# Minibinder design against a Pseudomonas M10 metallopeptidase

The target was a Pseudomonas protein containing a peptidase M10 metallopeptidase domain; the sequence used may be a single domain of it.

Target sequence: MRHAAWANNSASRQPLTLYLVLHNDTSHHGTQELRQDYFAWLIKDLESFTGRYVRLAFIRDVPGLTDFAYQSDDVDETYYAWKNRMDRYVIDNGLERNATTKYLLLTQNRINSKTLGASTDKSYTGIASLETFAIPAHELGHMLGGTHEAAEVI

The site combined a helical stretch at target residues 41–50, the helices and glycine-rich loop at 138–154, and nearby Arg13, Leu16 and Arg52. It offered both hydrophobic side chains and exposed backbone. The binder was a helical minibinder of 91 residues.

Starting design: ELTEDERRVFRAFERFVERASRRVARILRRAFRRMRRAIRSGRGEEFRDRQGRPLYDAVLRETGDEATVLSYMVTFIRFFHALSLLFRRRQ

Folding the sequences together gives this model.
Amino acid sequence: MRHAAWANNSASRQPLTLYLVLHNDTSHHGTQELRQDYFAWLIKDLESFTGRYVRLAFIRDVPGLTDFAYQSDDVDETYYAWKNRMDRYVIDNGLERNATTKYLLLTQNRINSKTLGASTDKSYTGIASLETFAIPAHELGHMLGGTHEAAEVI
Amino acid sequence: ELTEDERRVFRAFERFVERASRRVARILRRAFRRMRRAIRSGRGEEFRDRQGRPLYDAVLRETGDEATVLSYMVTFIRFFHALSLLFRRRQ
Repeated sequence: MRHAAWANNSASRQPLTLYLVLHNDTSHHGTQELRQDYFAWLIKDLESFTGRYVRLAFIRDVPGLTDFAYQSDDVDETYYAWKNRMDRYVIDNGLERNATTKYLLLTQNRINSKTLGASTDKSYTGIASLETFAIPAHELGHMLGGTHEAAEVI
Repeated sequence: ELTEDERRVFRAFERFVERASRRVARILRRAFRRMRRAIRSGRGEEFRDRQGRPLYDAVLRETGDEATVLSYMVTFIRFFHALSLLFRRRQ
């Protein structure tokens, strides 16, 4: 059966879906600003190198999720507490959990004086501070399985 | 002649592909050489737009695993950015 490429740009593959969970302390950031300034450059590259449409979805103003207390000197404990909160929300709302769906908490401030974001390799969720334009894309890269070698030479 | 920054990128790229199978590593090295030439000549976006999806498809055929292919492609994108930044400074 011939694929009809004109039907849509992602007809043969499911999208890469990124849920951007906006911490309550980021309320002064507009979603168009975040899309344009933090993610647009990465989306272009992801679509070209994966052949997948990249879908951004924003989650904000959710009690028990977007008010998560993320500032801490214990980054590992904080990351897993966040992961547990995100897990519960994903289950309760019937959201996707698969290799092409990622959930990134965006925060106004860093986790602590040494740590601007947290994720694990190929994890479905992470935390990234908006203090530096590069941090959200860096954490997303880890969640998608990108390794540090390339990032270390930038 | 390679600059020190170029040597760092090449060493980092080799560390990355050493973890891949021989077939996948061969595919990634060929793509890296083509990408470097394109970026150096100001055609990096053309390479991305024309060769990104074929690279994805080639690696997917060898691995058969979606998460693995995404990992390789995200890492390759990071090298694309590193080289783009490096050669932009030289303009």

All structures and changes in binding were predicted computationally, and none was checked by measurement. A script chose the replacements, applying each set to the running best. Every replacement refers to the binder.

## 1. p.Arg48Lys and p.Thr68Arg

Against the target, the p.Arg48Lys, p.Thr68Arg variant was predicted to perform worse than the running best, the starting design. In binder helix 3, Lys48 kept arginine's salt bridge to target Asp45 and packing on Phe49, but lost Lys44 and Ser48. Position 68 made no steady contact either way. Arginine's broader tip may cover this surface better.

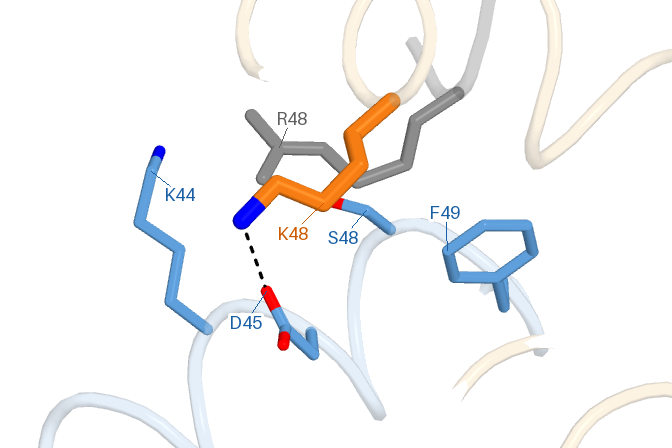
p.Arg48Lys with target Lys44, Asp45, Ser48 and Phe49, showing the old side chain in gray, the new in orange and target residues in blue. Here and below, any dashes link polar atoms that lie close in one sampled model; the text follows the consensus of the predictions, so the two can differ.

## 2. p.Thr68Ser and p.Arg78Trp

A quick assessment of p.Thr68Ser with p.Arg78Trp: the pair seemed to hurt predicted binding. In binder helix 4, Ser68 only grazed target Lys122. Trp78 packed widely, including on target His138, His142 and Ile154, but lost arginine's hydrogen bonds to the His138 and Thr147 backbone. Binder Arg48 also lost its salt bridge. Added packing apparently did not offset these polar losses.

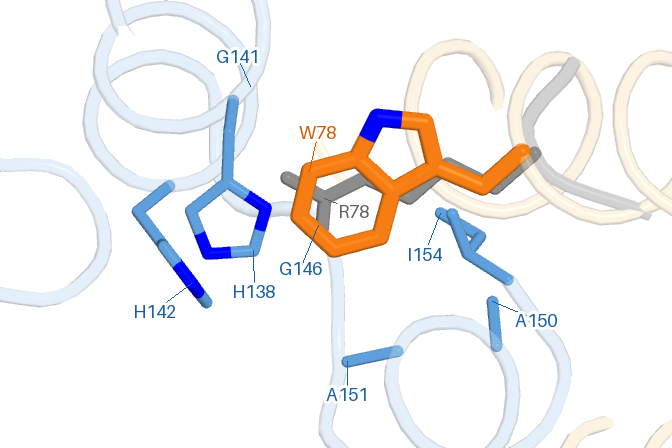
p.Arg78Trp with target His138, Gly141, His142, Ala150 and Ile154.

## 3. p.Arg78Met and p.His81Lys

With p.Arg78Met and p.His81Lys, predicted target engagement was greatly reduced relative to the running best, and no reliable binding mode emerged. Methionine cannot donate Arg78's hydrogen bonds. Lysine lacks the ring with which binder His81 lay on target Trp41 while hydrogen-bonding to Asp45. Either loss could have mattered.

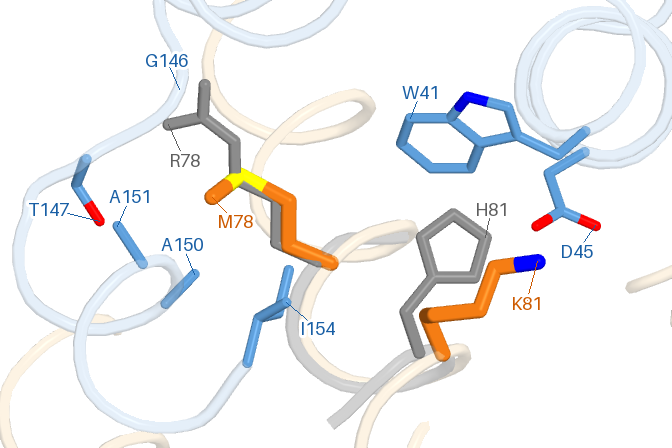
p.Arg78Met and p.His81Lys with target Trp41, Asp45, Thr147 and Ala150.

## 4. p.Tyr56Arg and p.Phe80Gly

The effect of p.Tyr56Arg and p.Phe80Gly on predicted binding was highly detrimental, leaving the binder's placement uncertain. Both original rings had rested on target Phe49, and Tyr56 had also hydrogen-bonded to target Arg52. The pair plausibly stripped aromatic cover from Phe49, and glycine may have destabilized helix 4.

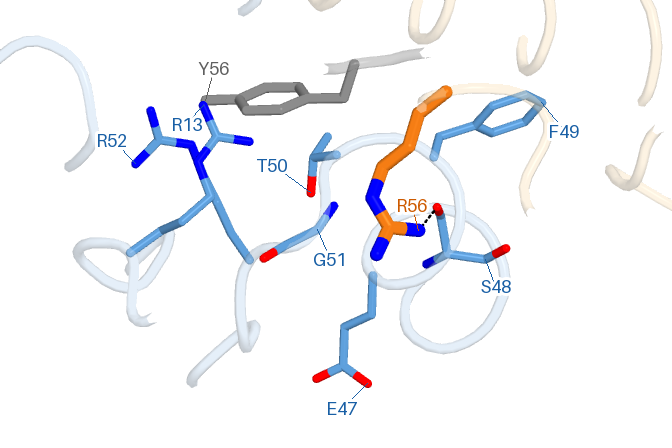
p.Tyr56Arg with target Arg13, Phe49, Thr50 and Arg52.

## 5. p.Gly44Pro, p.Arg78Met and p.His81Lys

The p.Gly44Pro, p.Arg78Met, p.His81Lys variant's modelled grip was far looser than the running best's, with no dependable pose. Binder Gly44, in helix 3, had no steady target contact. Proline can disrupt a helix, but the other two replacements had already fared similarly without it.

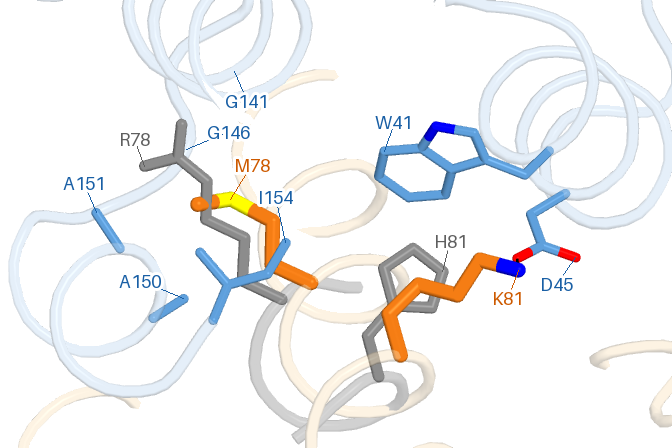
p.Arg78Met and p.His81Lys with target Trp41, Asp45, Gly141 and Ala150.

## 6. p.Phe16Trp and p.Arg78Met

The p.Phe16Trp, p.Arg78Met variant showed sharply reduced predicted binding and could not be docked with confidence. Phe16, in binder helix 1, had only brushed target Thr147 and Glu149. Removing Arg78's backbone hydrogen bonds was again a plausible cause, though the bulkier Trp16 could have contributed.

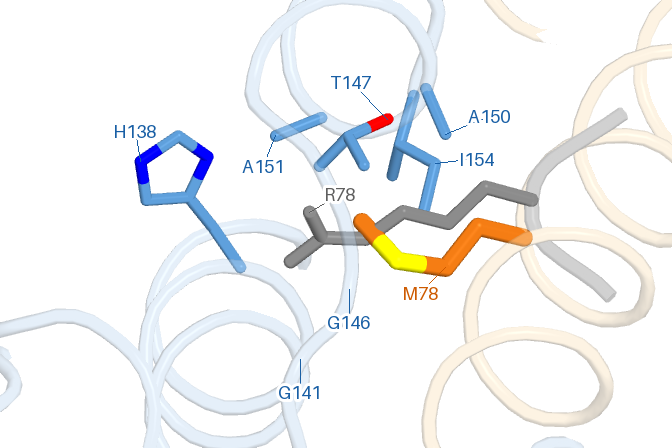
p.Arg78Met with target His138, Gly141, Thr147 and Ala150.

## 7. p.Gly52Met, p.Leu70Tyr and p.Thr75Ile

Against the target, the p.Gly52Met, p.Leu70Tyr, p.Thr75Ile variant performed far worse in the predictions, yielding no trustworthy complex. Binder Gly52 had skimmed target Ser48 and Phe49, and Leu70 had packed against target Leu16 and Thr50; larger residues may have crowded both spots. Isoleucine also lacks the hydroxyl of Thr75, which had hydrogen-bonded to the target's Thr147 backbone.

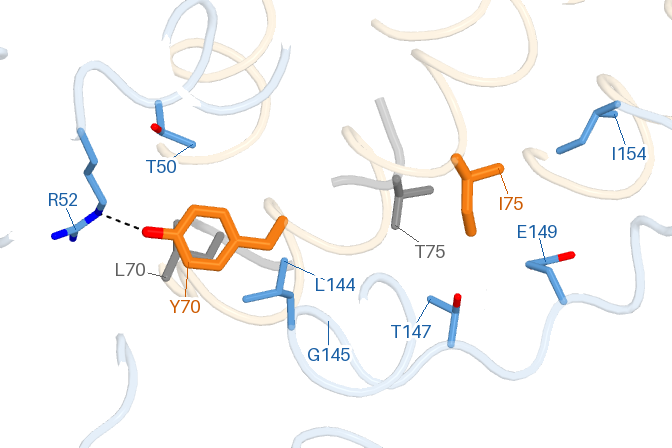
p.Leu70Tyr and p.Thr75Ile with target Thr50, Arg52, Gly145 and Thr147.

## 8. p.Leu70Met and p.Val74Ile

At first look, p.Leu70Met with p.Val74Ile seemed to help predicted binding greatly. In helix 4, Met70 kept target Leu16 and Thr50 and also reached Arg52. Ile74 met the same target Gly141, Leu144 and Gly146 as valine, with an extra carbon. Binder Phe16 gained packing on target Glu149, and Thr75 a further hydrogen bond to Thr147. The pair probably filled this largely nonpolar patch more snugly, and both replacements were carried forward.

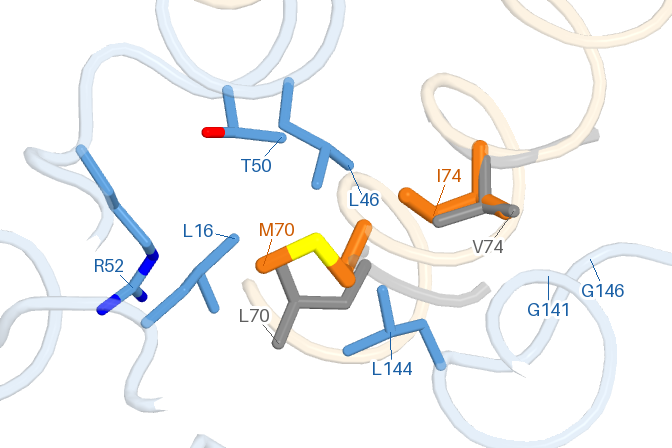
p.Val74Ile and p.Leu70Met with target Leu16, Thr50, Arg52, Gly141, Leu144 and Gly146.

## 9. p.Arg8Asn, p.Arg48Leu and p.Arg53Tyr

For p.Arg8Asn, p.Arg48Leu and p.Arg53Tyr, computed engagement fell far below the running best, with no clear binding mode. Binder Arg8 had been peripheral, and Arg53 had bonded to target Ser48 through its backbone while packing on Gly51. Leucine could not maintain Arg48's salt bridge to target Asp45, a possible but unisolated cause.

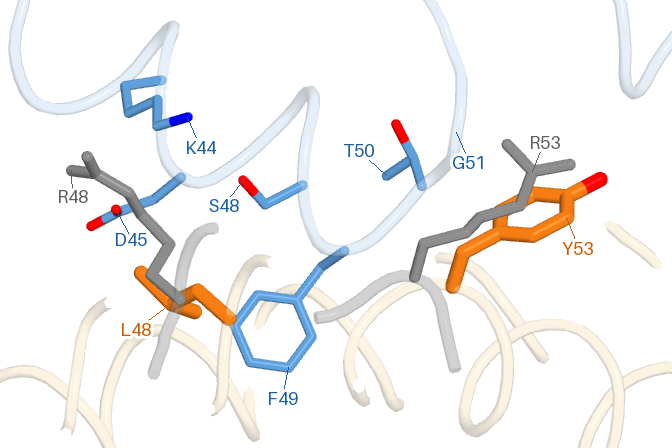
p.Arg53Tyr and p.Arg48Leu with target Lys44, Asp45, Ser48, Phe49 and Gly51.

## 10. p.Ala20Ile and p.Ile74Val

The effect of p.Ala20Ile and p.Ile74Val on modelled binding was strongly unfavorable, and the pose became unreliable. Valine offered less bulk against target Gly141, Leu144 and Gly146, yet the starting design had docked with it. Binder Ala20 lay in a loop without steady target contact, so contacts alone did not explain so large a drop.

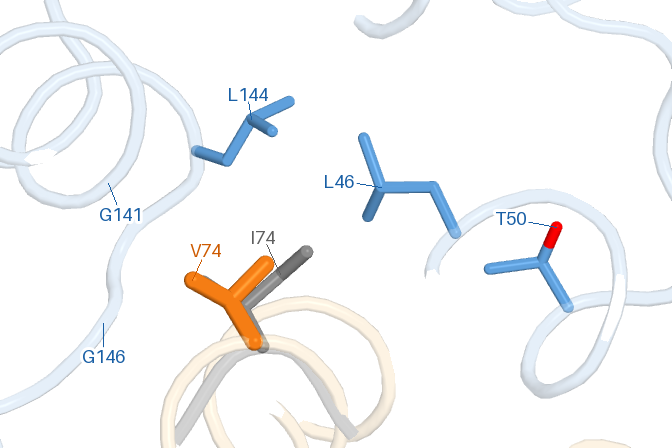
p.Ile74Val with target Gly141, Leu144 and Gly146.

## 11. p.Ser71Gly, p.Arg78Met and p.Phe79His

The p.Ser71Gly, p.Arg78Met, p.Phe79His variant's predicted hold was much looser than before, and its position was unresolved. It lacked the binder side chains that had hydrogen-bonded to the backbone of target Gly145, His138 and Thr147. Histidine also put a smaller, polar ring where Phe79 had covered target Glu149 and Ala150. Together these likely weakened helix 4's attachment.

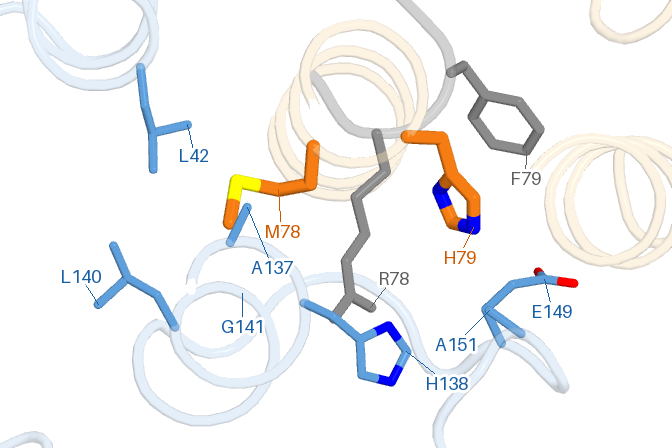
p.Arg78Met and p.Phe79His with target His138, Gly141, Glu149 and Ala151.

## 12. p.Arg8His, p.Ser71Ala and p.Arg78Glu

The p.Arg8His, p.Ser71Ala, p.Arg78Glu variant showed much weaker predicted binding, without a credible docked arrangement. Binder Arg8 had hardly met target Glu152 and Val153. Alanine removed the Ser71 hydroxyl facing target Gly145, while glutamate replaced Arg78's hydrogen-bond donors with a negative charge, probably a poor partner for backbone carbonyls.

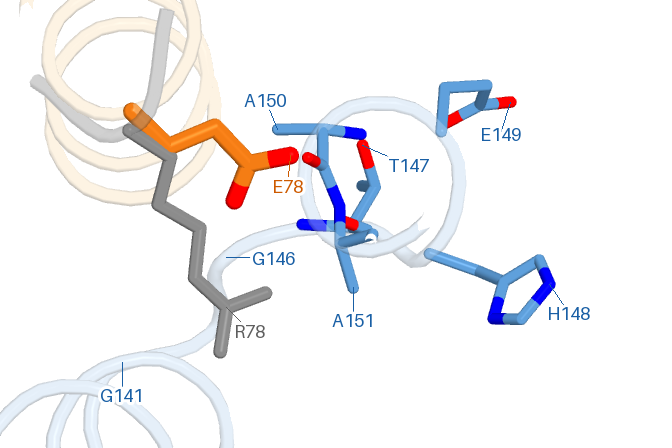
p.Arg78Glu, overlaid on the earlier design's pose, with target Gly141, Thr147, Glu149 and Ala150.

## 13. p.Arg19Gly, p.Met70Leu and p.Thr75Val

Against the target, the p.Arg19Gly, p.Met70Leu, p.Thr75Val variant was computed to perform far worse, with no settled pose. Glycine removed helix 1's salt bridge to target Glu149, and position 70 reverted to a residue that had not reached target Arg52. Valine matches threonine's shape, but its side chain cannot hydrogen-bond to target Thr147. The losses may have compounded.

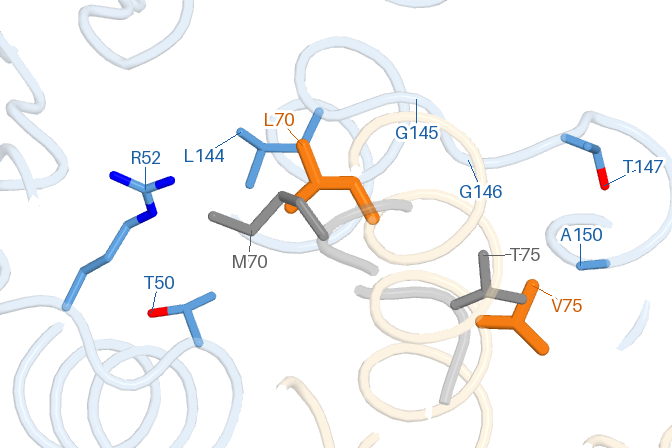
p.Met70Leu and p.Thr75Val with target Thr50, Arg52, Gly146 and Thr147.

## 14. p.Arg8Glu, p.Phe16Ile and p.Thr75Val

In brief, p.Arg8Glu, p.Phe16Ile and p.Thr75Val seemed to hurt predicted binding severely, leaving the complex ill-defined. Binder Glu8 may have repelled target Glu152, and Ile16 lacked the ring that had leaned on Glu149. Losing the Thr75 hydroxyl was shared with variants 7 and 13, which suggested, without proving, that it mattered.

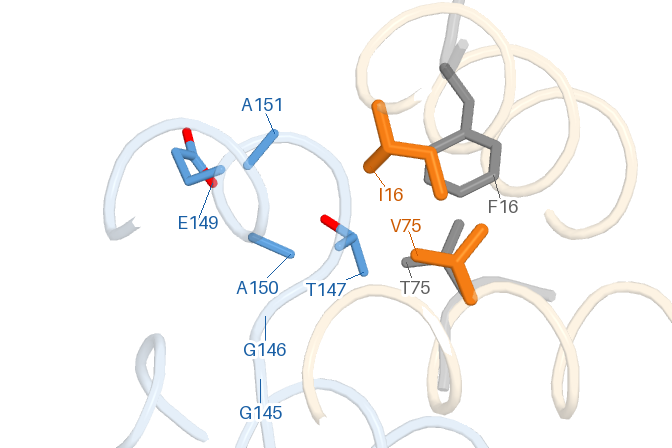
p.Thr75Val and p.Phe16Ile with target Thr147, Glu149 and Ala150.

## 15. p.Tyr56Leu, p.Glu66Arg and p.Phe79Leu

Under p.Tyr56Leu, p.Glu66Arg and p.Phe79Leu, modelled engagement was greatly reduced, and no convincing placement was found. Binder Glu66 had formed a salt bridge with target Arg52, so arginine there likely turned attraction into repulsion. The leucines also removed rings that had covered target Phe49 and Thr50, and Glu149 and Ala150.

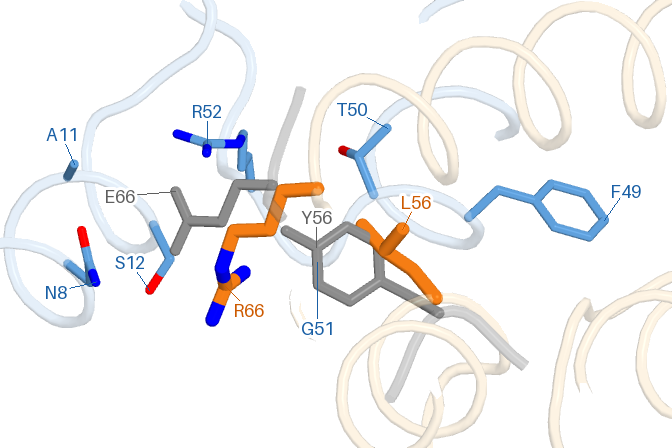
p.Glu66Arg and p.Tyr56Leu, overlaid on the earlier design's pose, with target Phe49, Thr50 and Arg52.

## 16. p.Phe47Tyr, p.Arg53Ala and p.Ile77Met

The effect of p.Phe47Tyr, p.Arg53Ala and p.Ile77Met on predicted binding was favorable. Binder Tyr47 kept only marginal contact with target Phe49, and Ala53 retained the backbone bond to Ser48 but lost Gly51. Met77 added target Leu42 to Asp45, Leu46 and Phe49, suggesting that its longer chain reached further into this hydrophobic patch. Binder Arg78 gained a hydrogen bond to target His138 and lost that to Thr147. No replacement was isolated, and all three were carried forward.

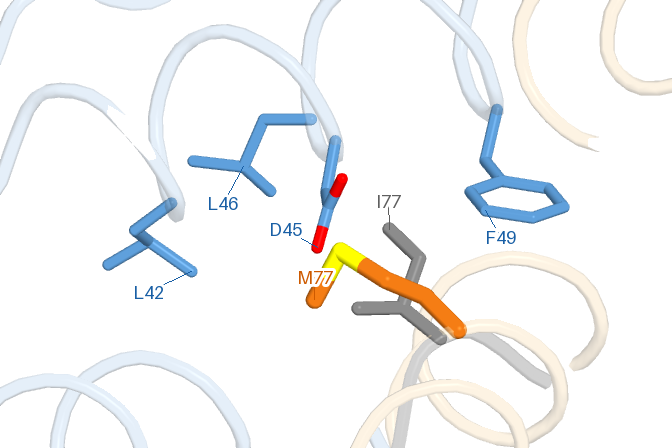
p.Ile77Met with target Leu42, Asp45, Leu46 and Phe49.

## 17. p.Ala53Arg, p.Met77Ile and p.Arg78Met

The p.Ala53Arg, p.Met77Ile, p.Arg78Met variant's predicted grip was far looser than before, although it still docked. Binder Arg53 made no steady contact, and Ile77 no longer reached target Leu42. Met78 packed on target Ala150, Ala151 and Ile154 but lost the His138 hydrogen bonds, while binder Arg48 lost its salt bridge. Nonpolar contact again appeared insufficient at position 78.

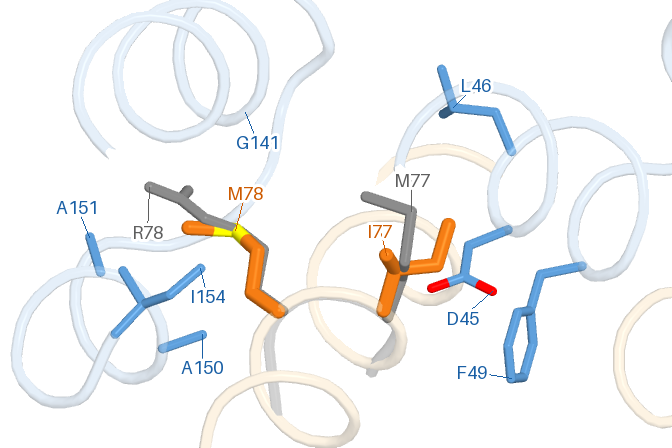
p.Arg78Met and p.Met77Ile with target Asp45, Leu46, Phe49, Ala150, Ala151 and Ile154.

## Final design

Variant 16 was the overall best, carrying p.Phe47Tyr, p.Arg53Ala, p.Leu70Met, p.Val74Ile and p.Ile77Met. It was predicted to bind far better than the start, with a confidently modelled interface.

Final sequence: ELTEDERRVFRAFERFVERASRRVARILRRAFRRMRRAIRSGRGEEYRDRQGAPLYDAVLRETGDEATVMSYMITFMRFFHALSLLFRRRQ

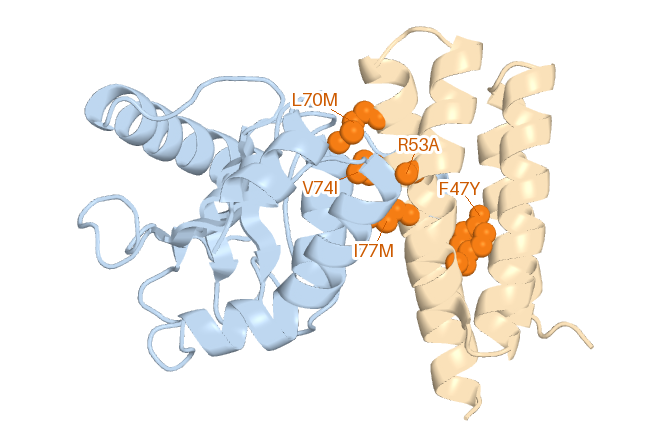
The final complex, with the target pale blue, the binder pale orange and side chains that differ from the start as orange spheres.

## What this target wants from a binder

The predictions favored an interface centered on binder helix 4, with modestly enlarged or flexible aliphatic side chains: Met70 against target Leu16, Thr50 and Arg52, Ile74 against Gly141, Leu144 and Gly146, and Met77 against Leu42, Leu46 and Phe49. Binder Phe76 and Phe80 covered target Phe49, Phe79 covered Ala150, and Tyr56 rested on Thr50.

They also favored keeping hydrogen-bond donors: binder Ser71, Thr75 and Arg78 for the backbone of target Gly145, Thr147 and His138, and His81 for Asp45. Complementary charges surrounded these, with binder Arg19, Arg48 and Glu66 paired to target Glu149, Asp45 and Arg52.

The predictions argued against replacing Arg78, removing interface hydroxyls or aromatic rings, and breaking those charge pairs. Because every variant combined replacements, these preferences remain inferences about individual positions.